# Reshaping a minibinder against a Vanrija rhodanese domain

The surface this binder covers, on a rhodanese domain-containing protein from Vanrija, is made mostly of loops, with a few helical residues alongside. It mixes basic and acidic side chains with small polar ones.

Target sequence: MSTTTKAPWHAALPKPTSTPASVTVAELREIAKTKAAGKEYIVVDARRADFDVSDPGSNFIHPAAINLPAHTLYQTLPVVAPLLQNIPQVIFHCNSCKAGSRGERTAGWYQDYLDANGITTSKAYVLEGGFKALKAEAPEELKEVSV

Starting binder, 94 residues: GLLRRLIRRLRRRVLEESKDPRFQRILERLFNEMEAVVGSPNAEEKIKEILQNYIASQENLKYQDKLEDIEYDILDLVKKDKRRRRRRRRHRRQ

The two are predicted to dock like this:
Amino acid sequence: MSTTTKAPWHAALPKPTSTPASVTVAELREIAKTKAAGKEYIVVDARRADFDVSDPGSNFIHPAAINLPAHTLYQTLPVVAPLLQNIPQVIFHCNSCKAGSRGERTAGWYQDYLDANGITTSKAYVLEGGFKALKAEAPEELKEVSV
Amino acid sequence: GLLRRLIRRLRRRVLEESKDPRFQRILERLFNEMEAVVGSPNAEEKIKEILQNYIASQENLKYQDKLEDIEYDILDLVKKDKRRRRRRRRHRRQ
Repeated sequence: MSTTTKAPWHAALPKPTSTPASVTVAELREIAKTKAAGKEYIVVDARRADFDVSDPGSNFIHPAAINLPAHTLYQTLPVVAPLLQNIPQVIFHCNSCKAGSRGERTAGWYQDYLDANGITTSKAYVLEGGFKALKAEAPEELKEVSV
Repeated sequence: GLLRRLIRRLRRRVLEESKDPRFQRILERLFNEMEAVVGSPNAEEKIKEILQNYIASQENLKYQDKLEDIEYDILDLVKKDKRRRRRRRRHRRQ
């Protein structure tokens, strides 16, 4: 049967209601100099297949990042968010972080979770420009990964 | 027109960034289809349908996330072209 139209991968999921704060690459660089990764801030890299260890352009990750693909993040928030909710700055990104992107959506879902549960010890941020901006502006600070 | 030139510029950029010949062939087909409909009355709707068909295709599963990023870029260009055309119509009416 024809598949001439397809709903977005997030169509069955709630639309985030929060407008997450943002950080620039320059601001993340300053955070990384002065704050403890995994305690005072953490990066959530929401890429899935475009974090590709066989592609020299995409096989890098921020040293404070965990990779939690956007496609399953909403469903796993009840187990993921308790692990993150005592970290004041949780910084989400995808490849581009444009409006409606995976990075913006995942940050919004995390913030909505915090708000719904009355948690104020943590806050969601979107990294402006995503992985593209990290690679362009601070490539020497990224960690290469491989098989 | 402007939209066609913007799409061709994006085409050159994404092809230069990819090192995967299979993905490059997928991109070439995708952009050929989008450029073919740019001048039509329903170009925006047709472009969205073309993008969704490539993203939904089982043979493109490995590239789905990269295709979704391209979709965001293309839809931004479509919005930019629409806003520019609206501004030009307002200026002509003055």

Every structure and every effect on binding described here is computed, not measured. Each trial makes replacements in the baseline, the best design so far, and is compared with it.

## Trial 1: K19R, E68A, D73F

The binder's K19 lies in a loop, and E68 and D73 in helix 4. The starting design has no reliable placement on the target, so their partners are unknown. The variant is predicted to bind more weakly and is dropped. It also fails to settle, leaving no contacts to explain the loss.

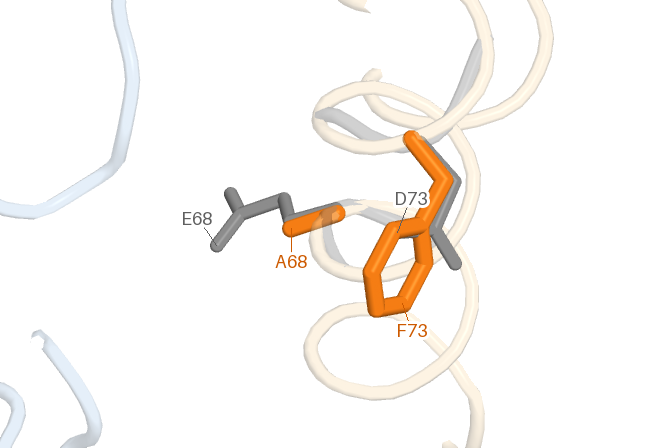
D73F and E68A, with the old binder overlaid on the new pose, old side chains gray and new ones orange; target residues, blue in later close-ups, are too distant to appear. Each close-up shows one of several predicted models, with close polar atoms joined by dashes; only those that persist from model to model count as bonds in the text.

## Trial 2: R13E, K19R, D73E

These replacements reverse a charge in helix 1, swap bases in the loop and lengthen an acid in helix 4, all at positions without known partners. The result is predicted to bind far more tightly and becomes the baseline.

A defined interface appears. The binder's E73 lies against target S96 and K98 and forms a salt bridge with target K132, which E13 also grazes. Binder R19 rests on target P56. Acids plausibly suit this lysine-bearing patch, though no single replacement can claim the gain.

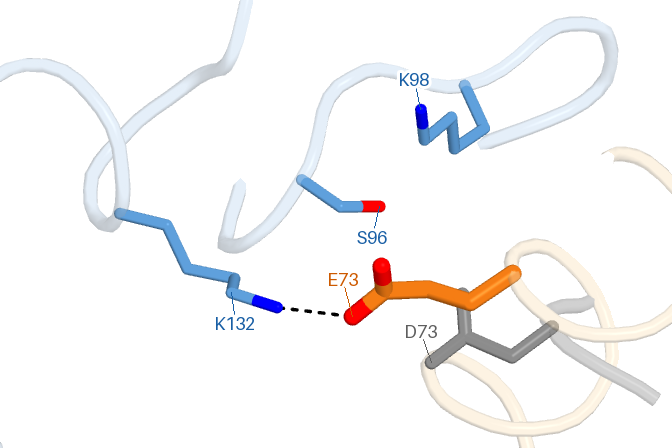
D73E with target S96, K98 and K132.

## Trial 3: E49D, A56E, E68K

In binder helix 3, E49 and A56 have no lasting target contacts, while E68 in helix 4 brushes target W9. Binding is predicted to be much weaker, and the baseline stands. The variant has no dependable pose, which the sparse original contacts do not explain.

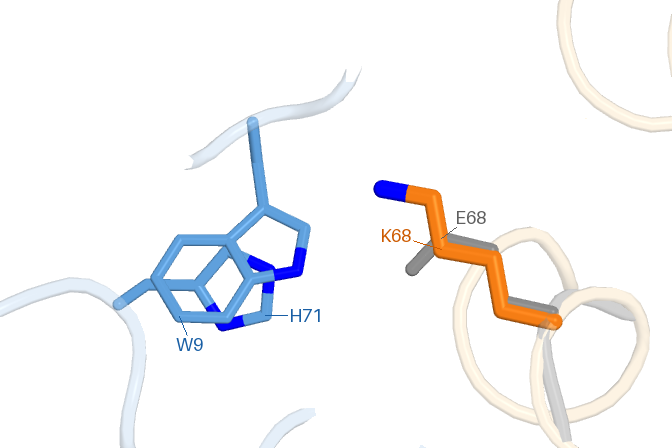
E68K, overlaid on the earlier pose, with target W9 and H71.

## Trial 4: Q52R, D65Q, Y72F

The binder's D65 sits against target R48, A49 and D50, forming a salt bridge with R48 and a hydrogen bond to the A49 backbone despite the nearby negative charge of D50. Binder Y72 lies along target K98, G100 and S101, hydrogen-bonding to the G100 backbone. Binder Q52 skims target K6.

This combination is predicted to bind far more weakly and is set aside. Its placement becomes uncertain, perhaps because glutamine lacks the charge for the salt bridge and phenylalanine lacks the hydroxyl for the hydrogen bond.

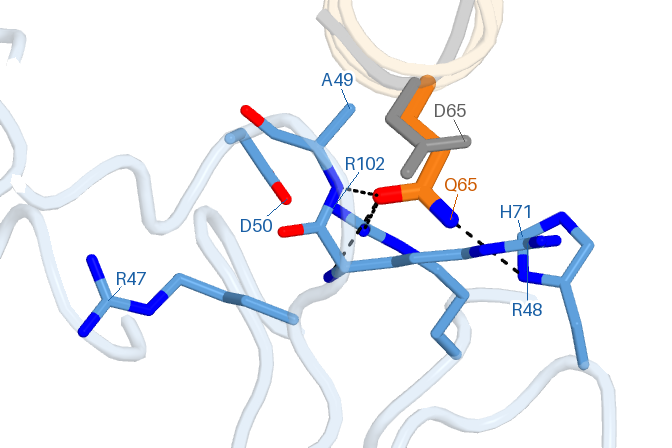
D65Q with target R48, A49, D50 and their neighbors.

## Trial 5: E17P, D65E, E68Y

Here the binder's D65, partner of target R48, grows by one carbon. Binder E17 and E68 only graze target K132 and W9, respectively. Predicted binding weakens sharply, so none of these is kept. No clear pose survives. Glutamate may position its charge poorly, but proline could equally disturb helix 1.

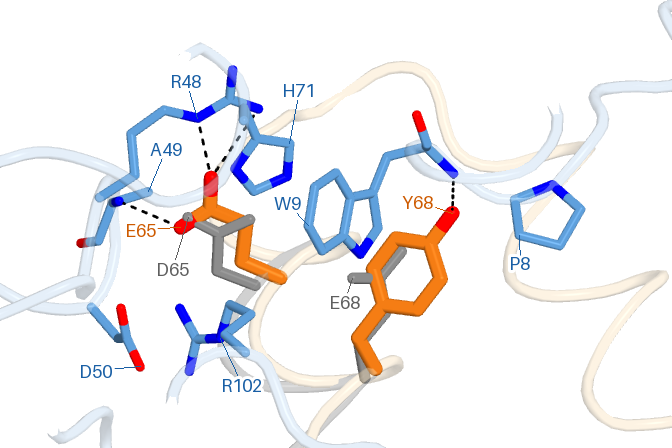
D65E and E68Y amid target residues including W9, R48 and D50.

## Trial 6: E13I

The binder's E13, at the fringe of target K132, becomes hydrophobic. This variant is predicted to bind more weakly, and glutamate stays. Isoleucine makes no persistent target contact, suggesting that even a loosely placed acid helps near this lysine.

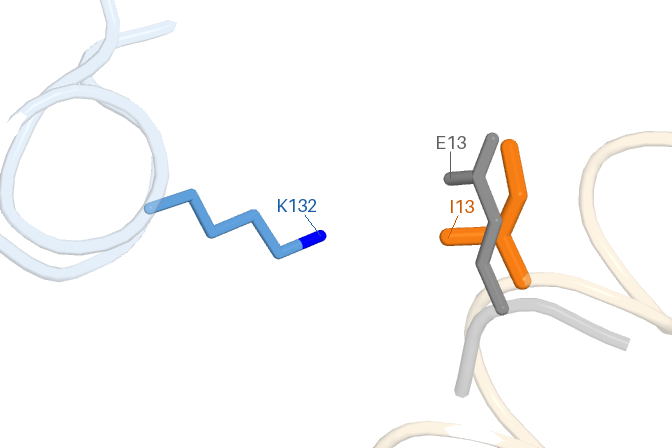
E13I with target K132.

## Trial 7: R19Y, K62R, D65N

Binder R19 rests on target P56, binder K62 lightly meets target A49, and binder D65 pairs with target R48. A much weaker interaction is predicted, leaving the baseline unchanged. The binder loses its defined position. Asparagine has roughly aspartate's shape without its charge, so the lost salt bridge is one plausible cause.

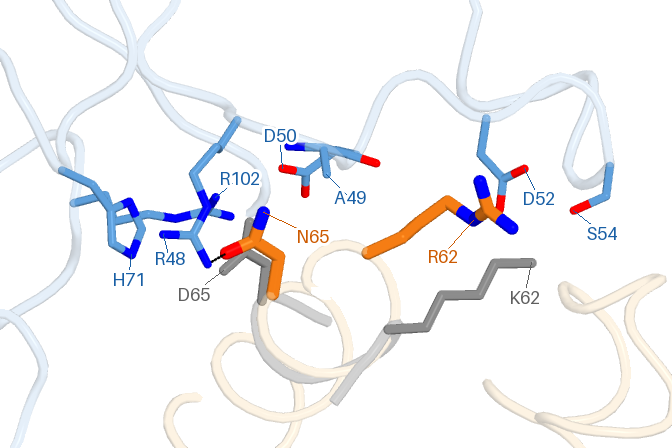
D65N and K62R near target R48, A49, D50 and D52.

## Trial 8: E17Q, S18K, D69W

The binder's D69, in helix 4, hydrogen-bonds to target N95 and S96, including the S96 backbone. Binder E17 brushes target K132, and S18 has no regular partner. The design is predicted to bind far more weakly and is discarded. It cannot be placed reliably, possibly because bulky tryptophan cannot reproduce the small acid's hydrogen bonds.

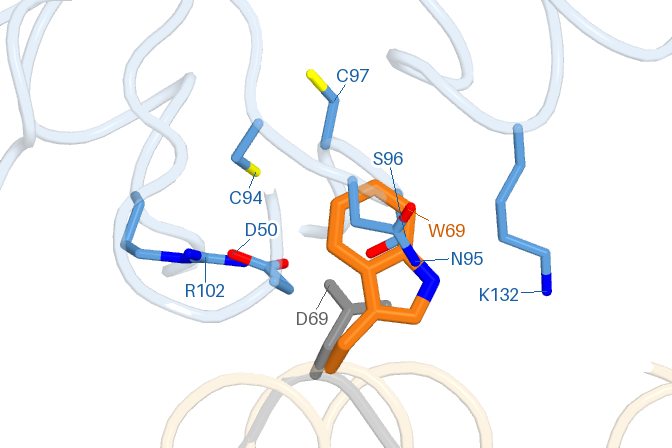
D69W, overlaid on the earlier pose, near target N95, S96 and R102.

## Trial 9: N53T, D65M, K66Y

Binder N53 skims target T4, while binder K66 lies against target D50 and forms a salt bridge with target D55. Next to it, D65 holds target R48. Predicted binding is again far weaker, and the baseline remains. The pose is unresolved; removing both charged partners from this charged loop region is a likely contributor.

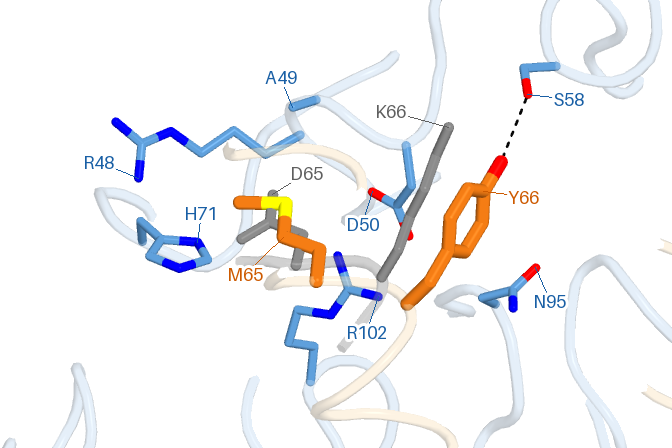
D65M and K66Y with target residues including R48, A49 and D50.

## Trial 10: Q64K

The binder's Q64, in helix 4, makes only glancing contact with target R48. With lysine there, the binder is predicted to bind much more weakly, so glutamine is retained. This replacement alone leaves the docking uncertain, probably because it brings a positive charge beside the arginine.

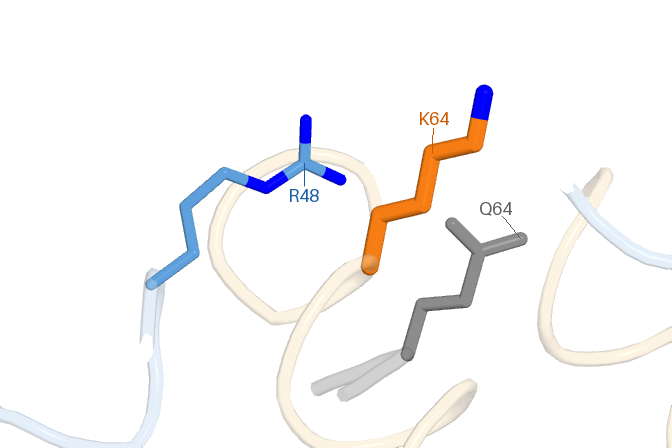
Q64K with target R48.

## Trial 11: E59P

The binder's E59 lies in the loop between helices 3 and 4, with no sustained target contact. The proline variant is predicted to bind far more tightly and takes over as the baseline.

P59 has no steady partner either, but its neighbors gain some. Binder L61 now leans on target R48, and binder K62 settles against target A49 and forms a salt bridge with target D52. Binder K66 no longer lies against target D50. Proline restricts the backbone, so it may hold the start of helix 4 in a better position.

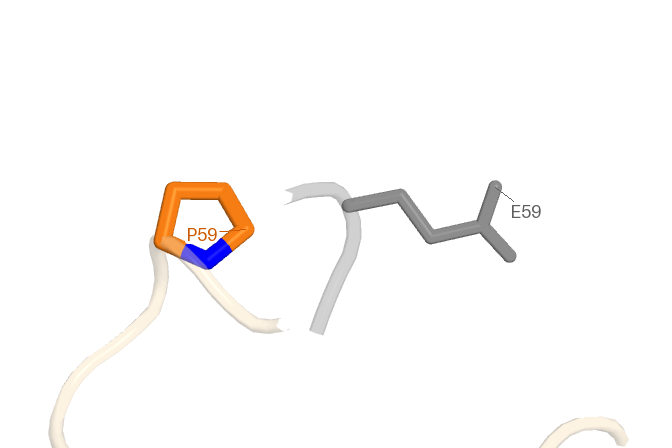
E59P, with the old binder overlaid on the new pose and no target residue near enough to draw.

## Trial 12: D65W, D69Q, Y72W

In this baseline, binder D65 forms salt bridges with target R48 and R102, binder D69 hydrogen-bonds to target N95 and S96, and binder Y72 to target H10 and the G100 backbone. The replacements bring a large drop in predicted binding and are not kept. No convincing pose remains, likely because larger side chains disrupt polar contacts along this face of helix 4.

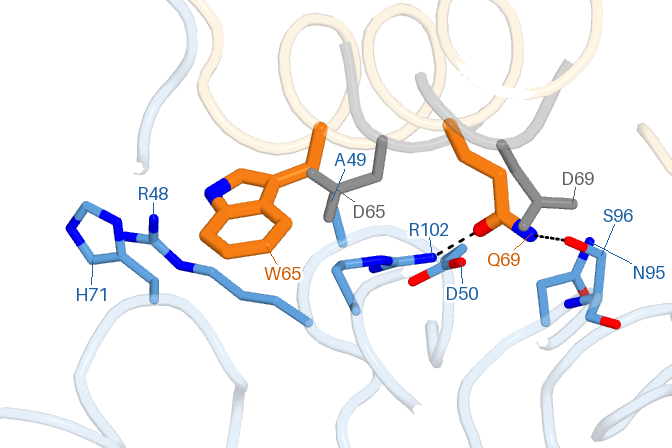
D65W and D69Q near target R48, D50, N95, S96 and R102.

## Trial 13: S18T, A56N, E71K

The binder's A56 rests against target K6, while its S18 and E71 have no consistent partners. Together the replacements are predicted to bind more tightly, and all enter the baseline.

Binder N56 hydrogen-bonds to the backbone of target T5 and A7, binder K71 grazes target P8, and T18 remains unpaired. Elsewhere, binder Q52 reaches target P8 and binder Q64 hydrogen-bonds to target R48, while binder E73 leaves target S96. An amide suits exposed backbone, making N56 a plausible contributor, though it is not tested alone.

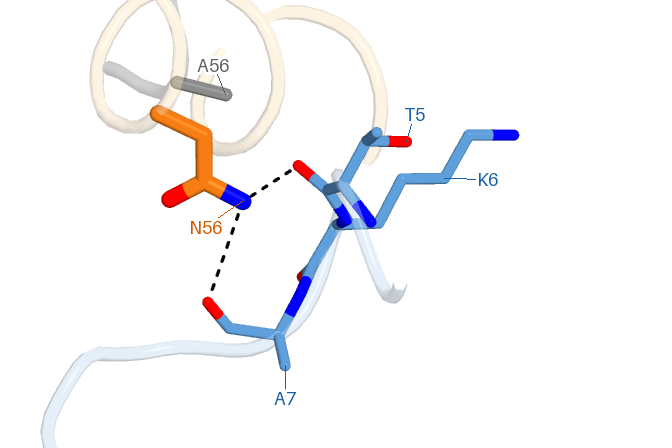
A56N with target T5, K6 and A7.

## Trial 14: E49L, Q52E, D65P

Binder E49 now forms a salt bridge with target K6, and binder Q52 lies along target K6, A7 and P8. Binder D65 still pairs with target R48. The variant is predicted to bind far more weakly and goes no further. Its position is ill defined, perhaps because both salt bridges are removed and proline strains helix 4.

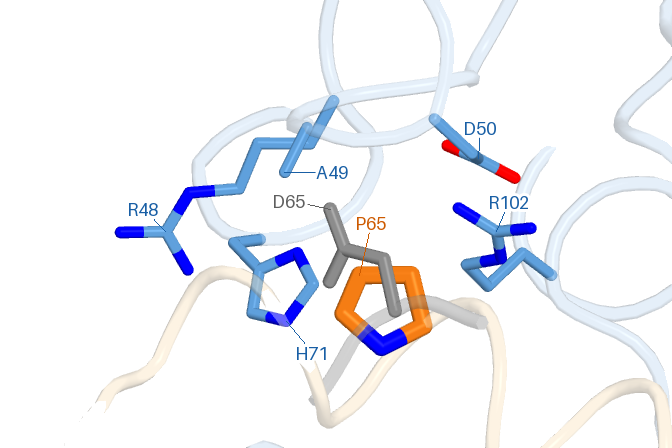
D65P near target R48, A49 and D50.

## Trial 15: R19Q, D69E, E73K

Binder R19 no longer has a stable partner, D69 hydrogen-bonds to target N95 and S96, and E73 pairs with target K132. Much weaker binding is predicted, so the baseline holds.

Binder Q19 stays unpaired. Binder E69 keeps hydrogen bonds to target S96 and gains a salt bridge with target R102, but loses the hydrogen bond to target N95 and approaches the acidic target D50. Binder K73 faces the like charge of target K132. Either repulsion could contribute.

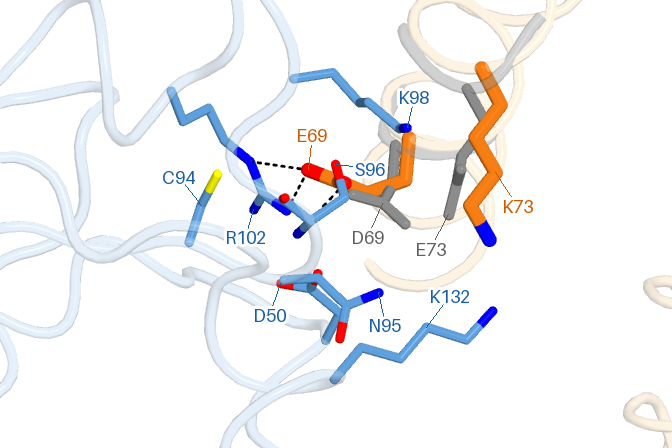
D69E and E73K among target D50, N95, S96, R102 and K132.

## What the predictions favor

The best design comes from trial 13 and carries R13E, S18T, K19R, A56N, E59P, E71K and D73E. It has a confidently modelled interface and is predicted to bind far more tightly than the start.

Final binder: GLLRRLIRRLRREVLEETRDPRFQRILERLFNEMEAVVGSPNAEEKIKEILQNYINSQPNLKYQDKLEDIKYEILDLVKKDKRRRRRRRRHRRQ

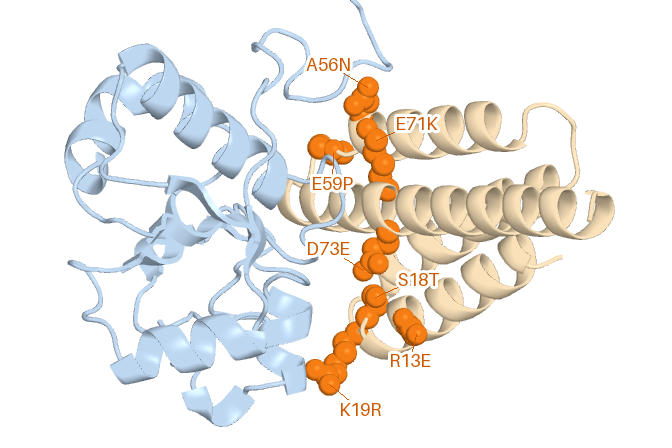
The final complex, with the target pale blue, the binder pale orange and side chains that differ from the start as orange spheres.

Binder helix 4 carries most of the interface. The predictions favor acids facing the target's bases: D65 at R48, E73 at K132 and D76 at K98, with E13 apparently helping from helix 1. Binder K62 supplies the opposite charge for target D52, while L61 and neutral Q64 meet target R48. Hydrogen bonds come from binder E68 to target W9, the short acid D69 to target N95 and S96, and the aromatic Y72 to the target G100 backbone.

Helix 3 holds the target's N-terminal loop through an acid at binder position 49 and amides at 52 and 56, and proline is favored in the connecting loop at 59.

The predictions argue against lysine at binder position 64 and isoleucine at 13, each tested alone. They also discourage replacing binder D65, D69 or Y72, or reversing the charge at 73, although those changes are only seen alongside others.